# Side-chain chemistry at a minibinder interface with a DUF4087 domain-containing protein

The site on this DUF4087 domain-containing protein posed a mixed chemical problem. Its strands exposed tryptophan and methionine beside polar and acidic groups, while the surrounding loops offered backbone groups and further charges. A helical minibinder of 63 residues had to complement both kinds of surface. All structures and changes in binding were predicted computationally, and none was confirmed by measurement.

Target sequence: MSPHTLLVALAILTLPQLAFAKENRCGWIQNPTPGNYWLDDSEGMWVLLTQGSDEEPIGMENFPDISTGDYVASNGNYGYTCGCIQAETERSTDSQDSAVGRITAIYGVKLLPLKKCLADPALPRPE

Starting binder sequence: NPGLTKEEQFAQIDKQNQENMEMVKVLAEIEGEEIAEPVKKRFIIGQIQAIRELQKIQRELEQ

A model of the two together, with the target as the first chain:
């Protein structure tokens, strides 16, 4: 086996596979008004969907009816719960932006008991 | 505003955002998308912050 054949085979084996980073972000999942969704986690506010936005996260069909979990109806049938979102994100580049970033893809959502978020000192109050 | 229910107070924020998005549409037609898009993003984030502040106020009143 020639040295060039071995080097080509080694280069093929070392080529990185393209992978999208998945993050598991946990905190308060908020939907207190129609069409507005965000996550408040230990880093801050992550926008999912808003009235007026032209962009939806890829996989928004994976987002459940959060009212089926351990849920606070803070505004009629709208409100919030505790949960984790398996997501891709895009961080804001504007230091004056009050949002940390956006959730750009949703792979899954795990709804948690409210007490999980209430007990976490790194999380803000849900209201 | 003593005449508004909790739900009506949230709906006022939604109504203001709808008016803001109409303003952004007009701004985009007059000045172009490059000028209008940052204004749109500020209004969207501002709406979320207003909702969060209203939630805080209403919780304090219910205590």
């Amino acid at each position: 086996m020639s040295p060039h054949t071995l080097l080509v085979a080694l280069a093929i084996l070392t080529l990185p596979q393209l992978a999208f980073a998945k993050e598991n972000r946990c905190g308060w999942i908020q939907n207190p008004t129609p069409g507005n969704y965000w996550l408040d986690d230990s880093e801050g506010m992550w926008v999912l969907l808003t009235q007026g936005s032209d962009e939806e996260p890829i996989g928004m069909e994976n987002f459940p009816d959060i009212s089926t979990g351990d849920y606070v109806a803070s505004n009629g049938n709208y409100g919030y719960t505790c949960g984790c979102i398996q997501a891709e994100t895009e961080r804001s580049t504007d230091s004056q932006d009050s949002a940390v970033g956006r959730i750009t893809a949703i792979y899954g959502v795990k709804l948690l008991p409210l007490k999980k978020c209430l007990a976490d000192p790194a999380l803000p109050r849900p209201e | 505003n003593p005449g508004l229910t909790k739900e009506e107070q949230f709906a006022q924020i939604d109504k203001q955002n709808q008016e803001n998005m109409e303003m952004v549409k007009v701004l985009a037609e007059i000045e172009g998308e490059e000028i209008a898009e940052p204004v749109k993003k500020r209004f969207i984030i501002g709406q979320i912050q207003a909702i969060r502040e209203l939630q805080k106020i209403q919780r304090e009143l219910e205590q």

Each variant was made from the template, meaning the best design up to that point. Residues belong to the binder unless identified as the target's.

## The central face of helix 2

In Q47N+I51F, the original Q47 grazed target N36 and Q51, while I51 rested against target P32, T33 and W38. The variant was predicted to be a worse binder than the template, and it could not be placed reliably. A phenyl ring may have crowded the space that isoleucine filled, although neither mutation was tested alone.

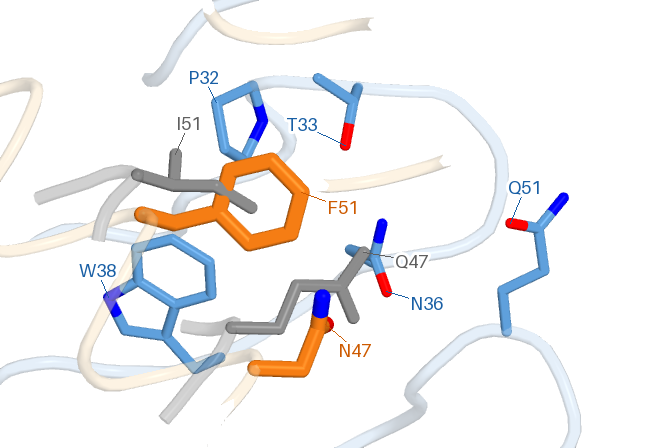
I51F and Q47N near target P32, T33, N36, W38 and Q51, with old side chains in gray, new ones in orange and target residues in blue. The close-ups each come from a single predicted structure, whose polar contacts are dashed; a bond that most other predictions lack is treated as absent in the text.

Q49S+Q55A shortened two glutamines. Q49 had hydrogen-bonded to target S98, and Q55 had bonded to target Q30 while lying against target P32 and E127. Modelled with the target, the variant seemed a weaker binder. No dependable pose emerged, plausibly because the shorter side chains could not reach these partners.

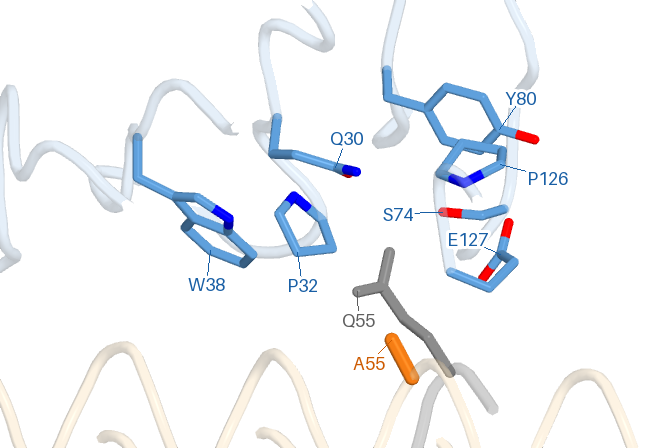
Q55A among target residues including Q30, P32, W38 and E127.

## Contacts with the target's loops

M21S+K40R altered M21, which lay against target G52, and K40, which bonded to that glycine's backbone and formed a salt bridge with target D54. Predicted binding worsened, and the pose was uncertain. Since arginine preserved the charge, lost methionine packing or altered side-chain geometry seemed the likelier causes.

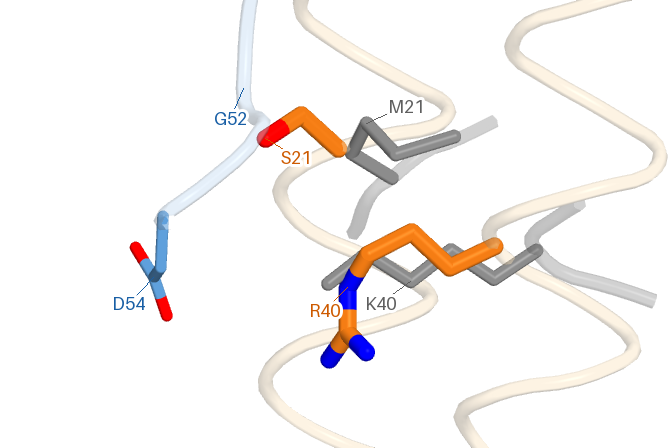
K40R and M21S beside target G52 and D54.

K6P+E7D changed the start of helix 1, where K6 and E7 hydrogen-bonded to the backbones of target S74 and G76, respectively. The variant was computed to bind less well than the template and had no well-defined placement. Proline lacks lysine's amine and aspartate has less reach than glutamate, so either bond could have been lost.

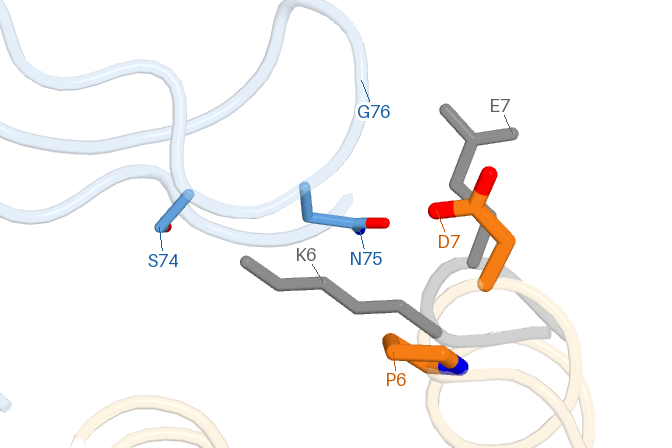
E7D and K6P overlaid on the template's pose, with target S74, N75 and G76.

## The periphery and position 47

R42K+Q58N replaced two helix 2 residues that had no persistent contact with the target. In the modelled complex the variant appeared a stronger binder, and it became the template. K42 remained unengaged and N58 only brushed target E127. However, R59 gained hydrogen bonds to the backbones of target R125 and P126, and like charges no longer lay close between R59 and target R125 or between E37 and target D54. The benefit was probably indirect and could not be assigned to either mutation.

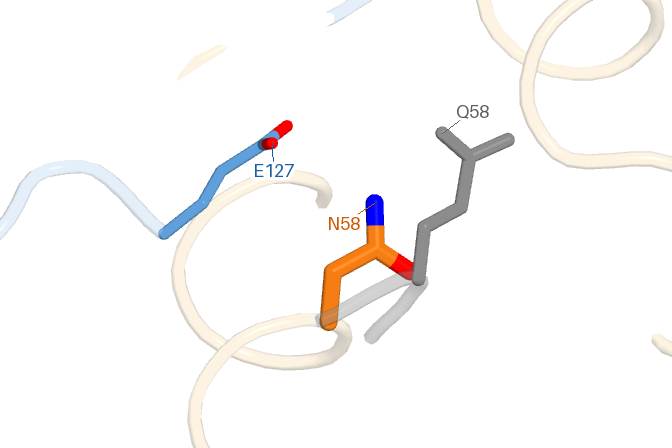
Q58N beside target E127.

K25E+Q47Y reversed a charge outside the interface and replaced the glutamine that skimmed target T50 and Q51. Computed binding worsened sharply. Without a trustworthy pose, the contacts offered no explanation.

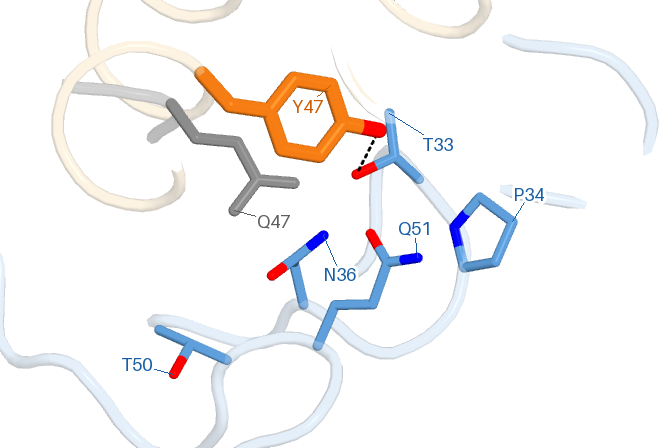
Q47Y with target T33, P34, N36, T50 and Q51.

P2L+E29V+Q47H changed the same glutamine along with two residues that lacked steady partners. The variant was predicted to be a far better binder than the template, and all three mutations were carried forward. H47 hydrogen-bonded to target N36 and lay against target Q51, while L2 and V29 stayed unengaged. New hydrogen bonds also joined D14 to target T33, N17 to the backbone of target Q51, and N58 to target E127, although some packing was lost elsewhere. Histidine may have helped organize this polar network, but its contribution was not isolated.

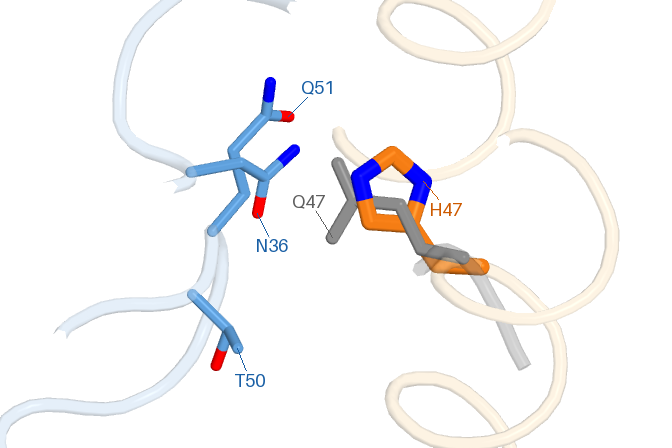
Q47H with target N36, T50 and Q51.

## The hydrophobic flanks and neighbouring positions

I45E placed a carboxylate where isoleucine had leaned on target Q96 and D97. The modelled variant seemed a much weaker binder. E45 bonded to target S98 but lay near the negative charge of target D97. The binder shifted, and K6 lost its links to target S74 and E127. Repulsion from the acidic loop was the likely cause.

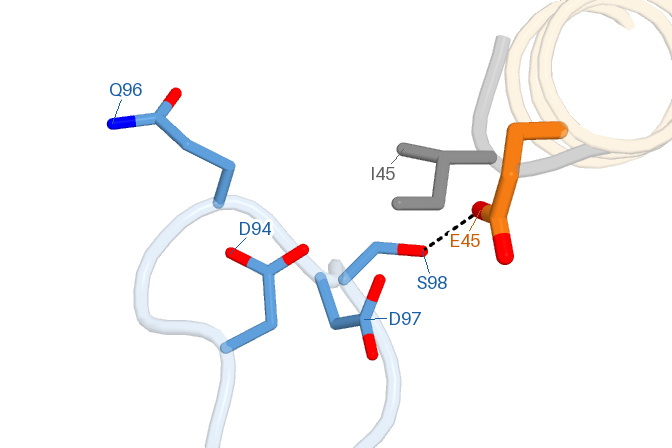
I45E facing target D94, Q96, D97 and S98.

F10K+R59V removed both the ring that covered target T33 and N75 and the arginine that bonded to the backbones of target R125 and P126. Predicted binding fell steeply, and no reliable pose was found. Either loss could have loosened the complex.

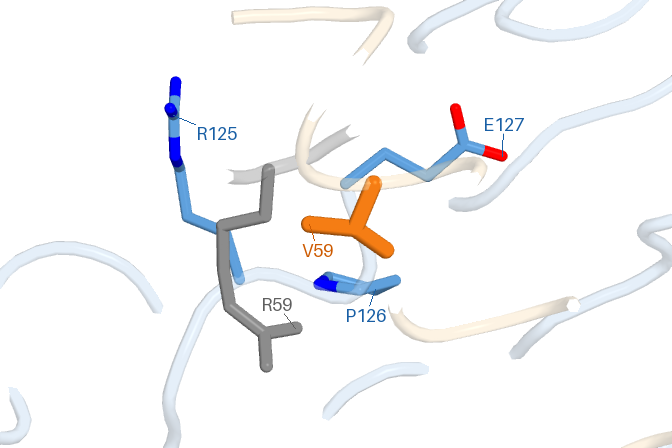
R59V overlaid on the template's pose, with target R125, P126 and E127.

G46E added a side chain at a position with no lasting target contact. The variant was expected to be a worse binder than the template. E46 found no partner either; R52 gained packing against target W38, while N58 lost its bond to target E127. Longer-range repulsion was conceivable, but no direct contact explained the result.

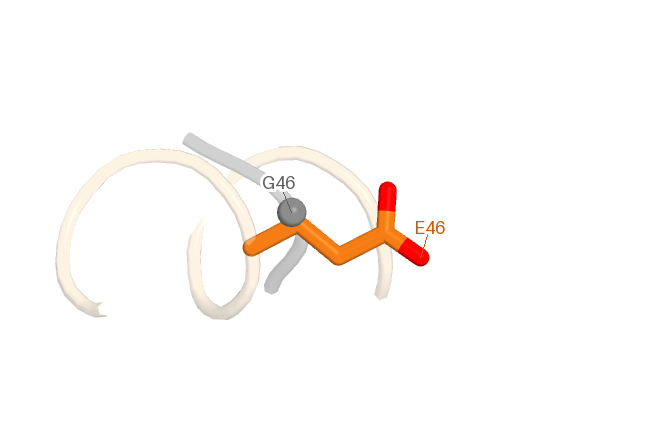
G46E, with no target residue near enough to be drawn.

I44K introduced a charge where isoleucine had nestled against target G52 and S53. In the model, the variant appeared a far weaker binder and could not be positioned with confidence. This loop probably suited a branched nonpolar side chain better than an amine, which is costly to withdraw from water.

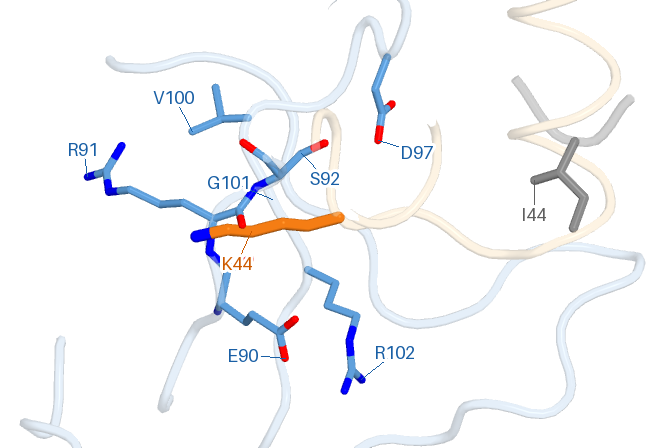
I44K overlaid on the template's pose, with target residues including E90, R91, D97 and R102.

## The helix ends and the target's C-terminus

E33P changed a residue early in helix 2 that did not engage the target. Predicted binding improved, and the variant became the template. P33 made no steady contact either, so the interface did not explain the gain. Proline may have stiffened the start of the helix, or removing a negative charge may have helped.

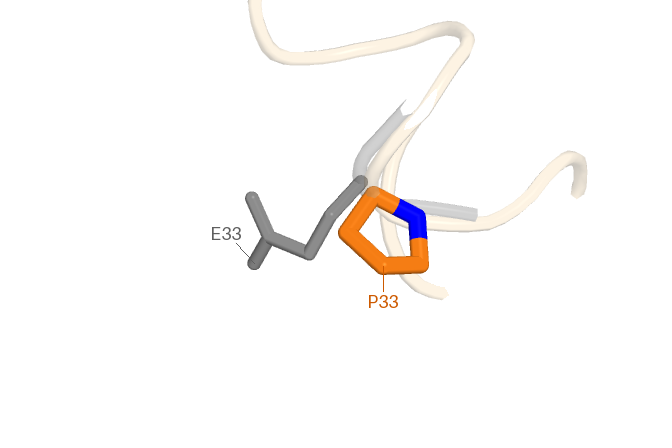
E33P, with no target residue within drawing distance.

K6Q neutralized the lysine that bonded to the backbone of target S74 and paired with target E127. The variant was computed to be a poorer binder than the template. Q6 merely grazed target S74 and N75, N58 lost its hold on target E127, and R59 lost its bond to the backbone of target R125. The positive charge seemed to help hold the target's C-terminus in place.

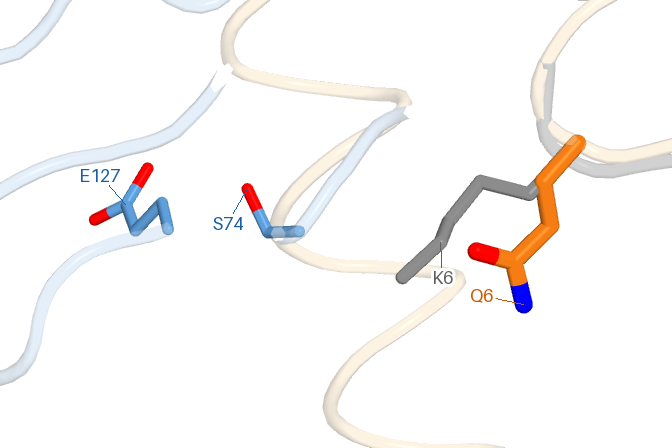
K6Q with target S74 and E127.

Q55M exchanged the amide that bonded to target Q30 and touched target E127 for a nonpolar side chain of similar size. Modelled in the complex, the variant looked a much weaker binder. M55 settled against target P32 without that hydrogen bond, and K6 and N58 lost their bonds to target E127. Packing apparently could not replace the polar link, a reading consistent with the earlier variant containing Q55A.

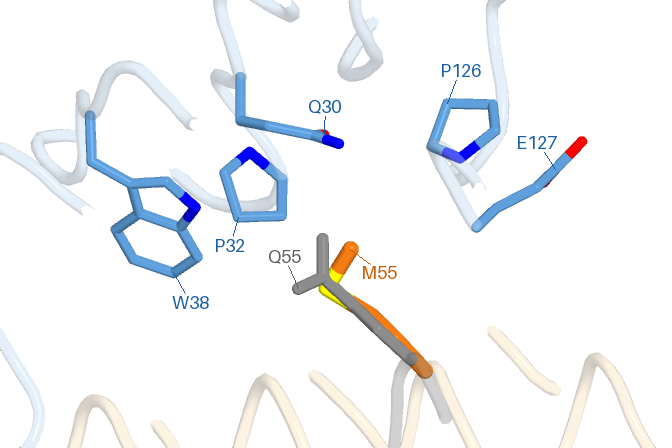
Q55M among target Q30, P32, W38, P126 and E127.

R59T shortened the residue that reached the backbones of target R125 and P126. Computed binding declined. T59 bonded to the backbone of target E127 instead, while Q55 and N58 lost contact with that residue. Arginine's length and multiple donors probably let it span the terminus as threonine could not.

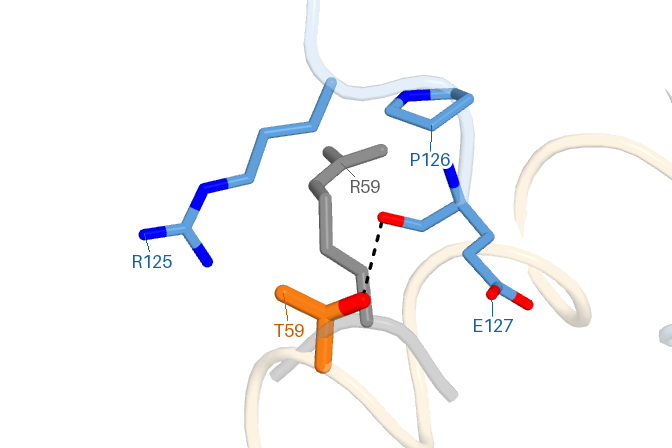
R59T beside target R125, P126 and E127.

## The hydrophobic centre

I45E+H47Y+I48E altered I45, which touched target D97, H47, which bonded to target N36, and I48, which sat on target W38, M45 and T50. The variant was predicted to be a far worse binder than the template. Y47 hydrogen-bonded to target T33, N36 and Q51, suggesting that tyrosine could be accommodated. E48 bonded to target T50 but no longer packed against target W38 and M45. Both glutamates lay near target D97, and E45 also neared target D94. Repulsion and lost nonpolar packing probably outweighed the new bonds.

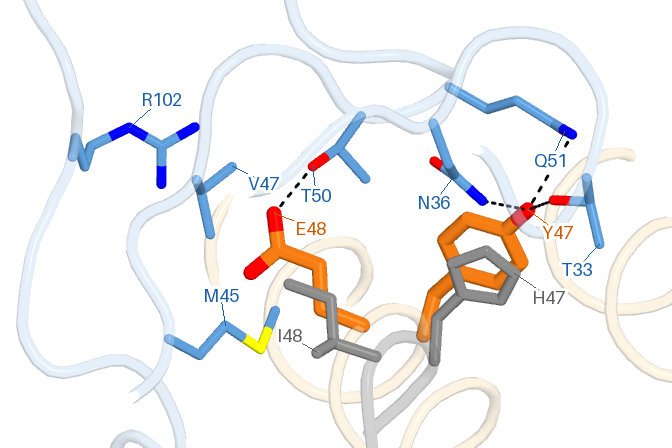
I48E and H47Y with target residues including T33, N36, M45, T50 and Q51.

## The interface as a whole

The best design carried P2L+E29V+E33P+R42K+Q47H+Q58N. It was predicted to bind far better than the starting design, and its interface was modelled with confidence.

Final binder sequence: NLGLTKEEQFAQIDKQNQENMEMVKVLAVIEGPEIAEPVKKKFIIGHIQAIRELQKINRELEQ

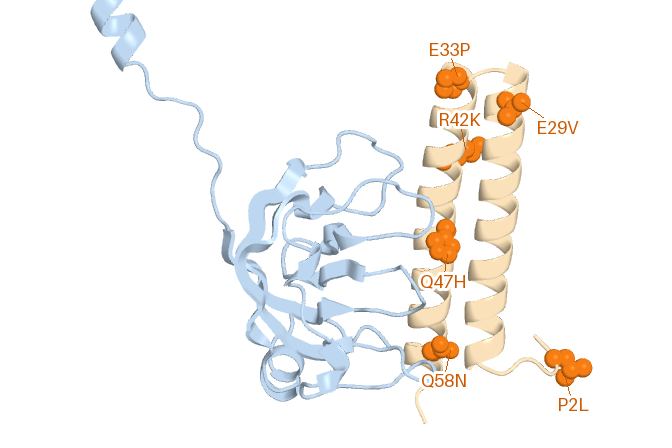
The final complex, with the target in pale blue, the binder in pale orange and side chains that differ from the start as orange spheres.

The predictions favored a nonpolar centre surrounded by specific polar contacts. Branched aliphatic side chains at binder positions 48 and 51 covered target W38, M45 and P32, while I44, I45, M21 and the aromatic F10 rested on the adjoining loops. Histidine at position 47, together with D14 and N17, supplied hydrogen bonds around target T33, N36 and Q51, and K40 paired with target D54. Near the target's C-terminus, the models preferred a positive charge at position 6, an amide at 55 and a long hydrogen-bond donor at 59.

The predictions disfavored carboxylates facing target D94 and D97, charges in place of the packing residues, and the shortening or neutralizing of polar side chains that already reached a partner. Every variant with a predicted gain had left those established side chains in place and changed only positions with little or no target contact.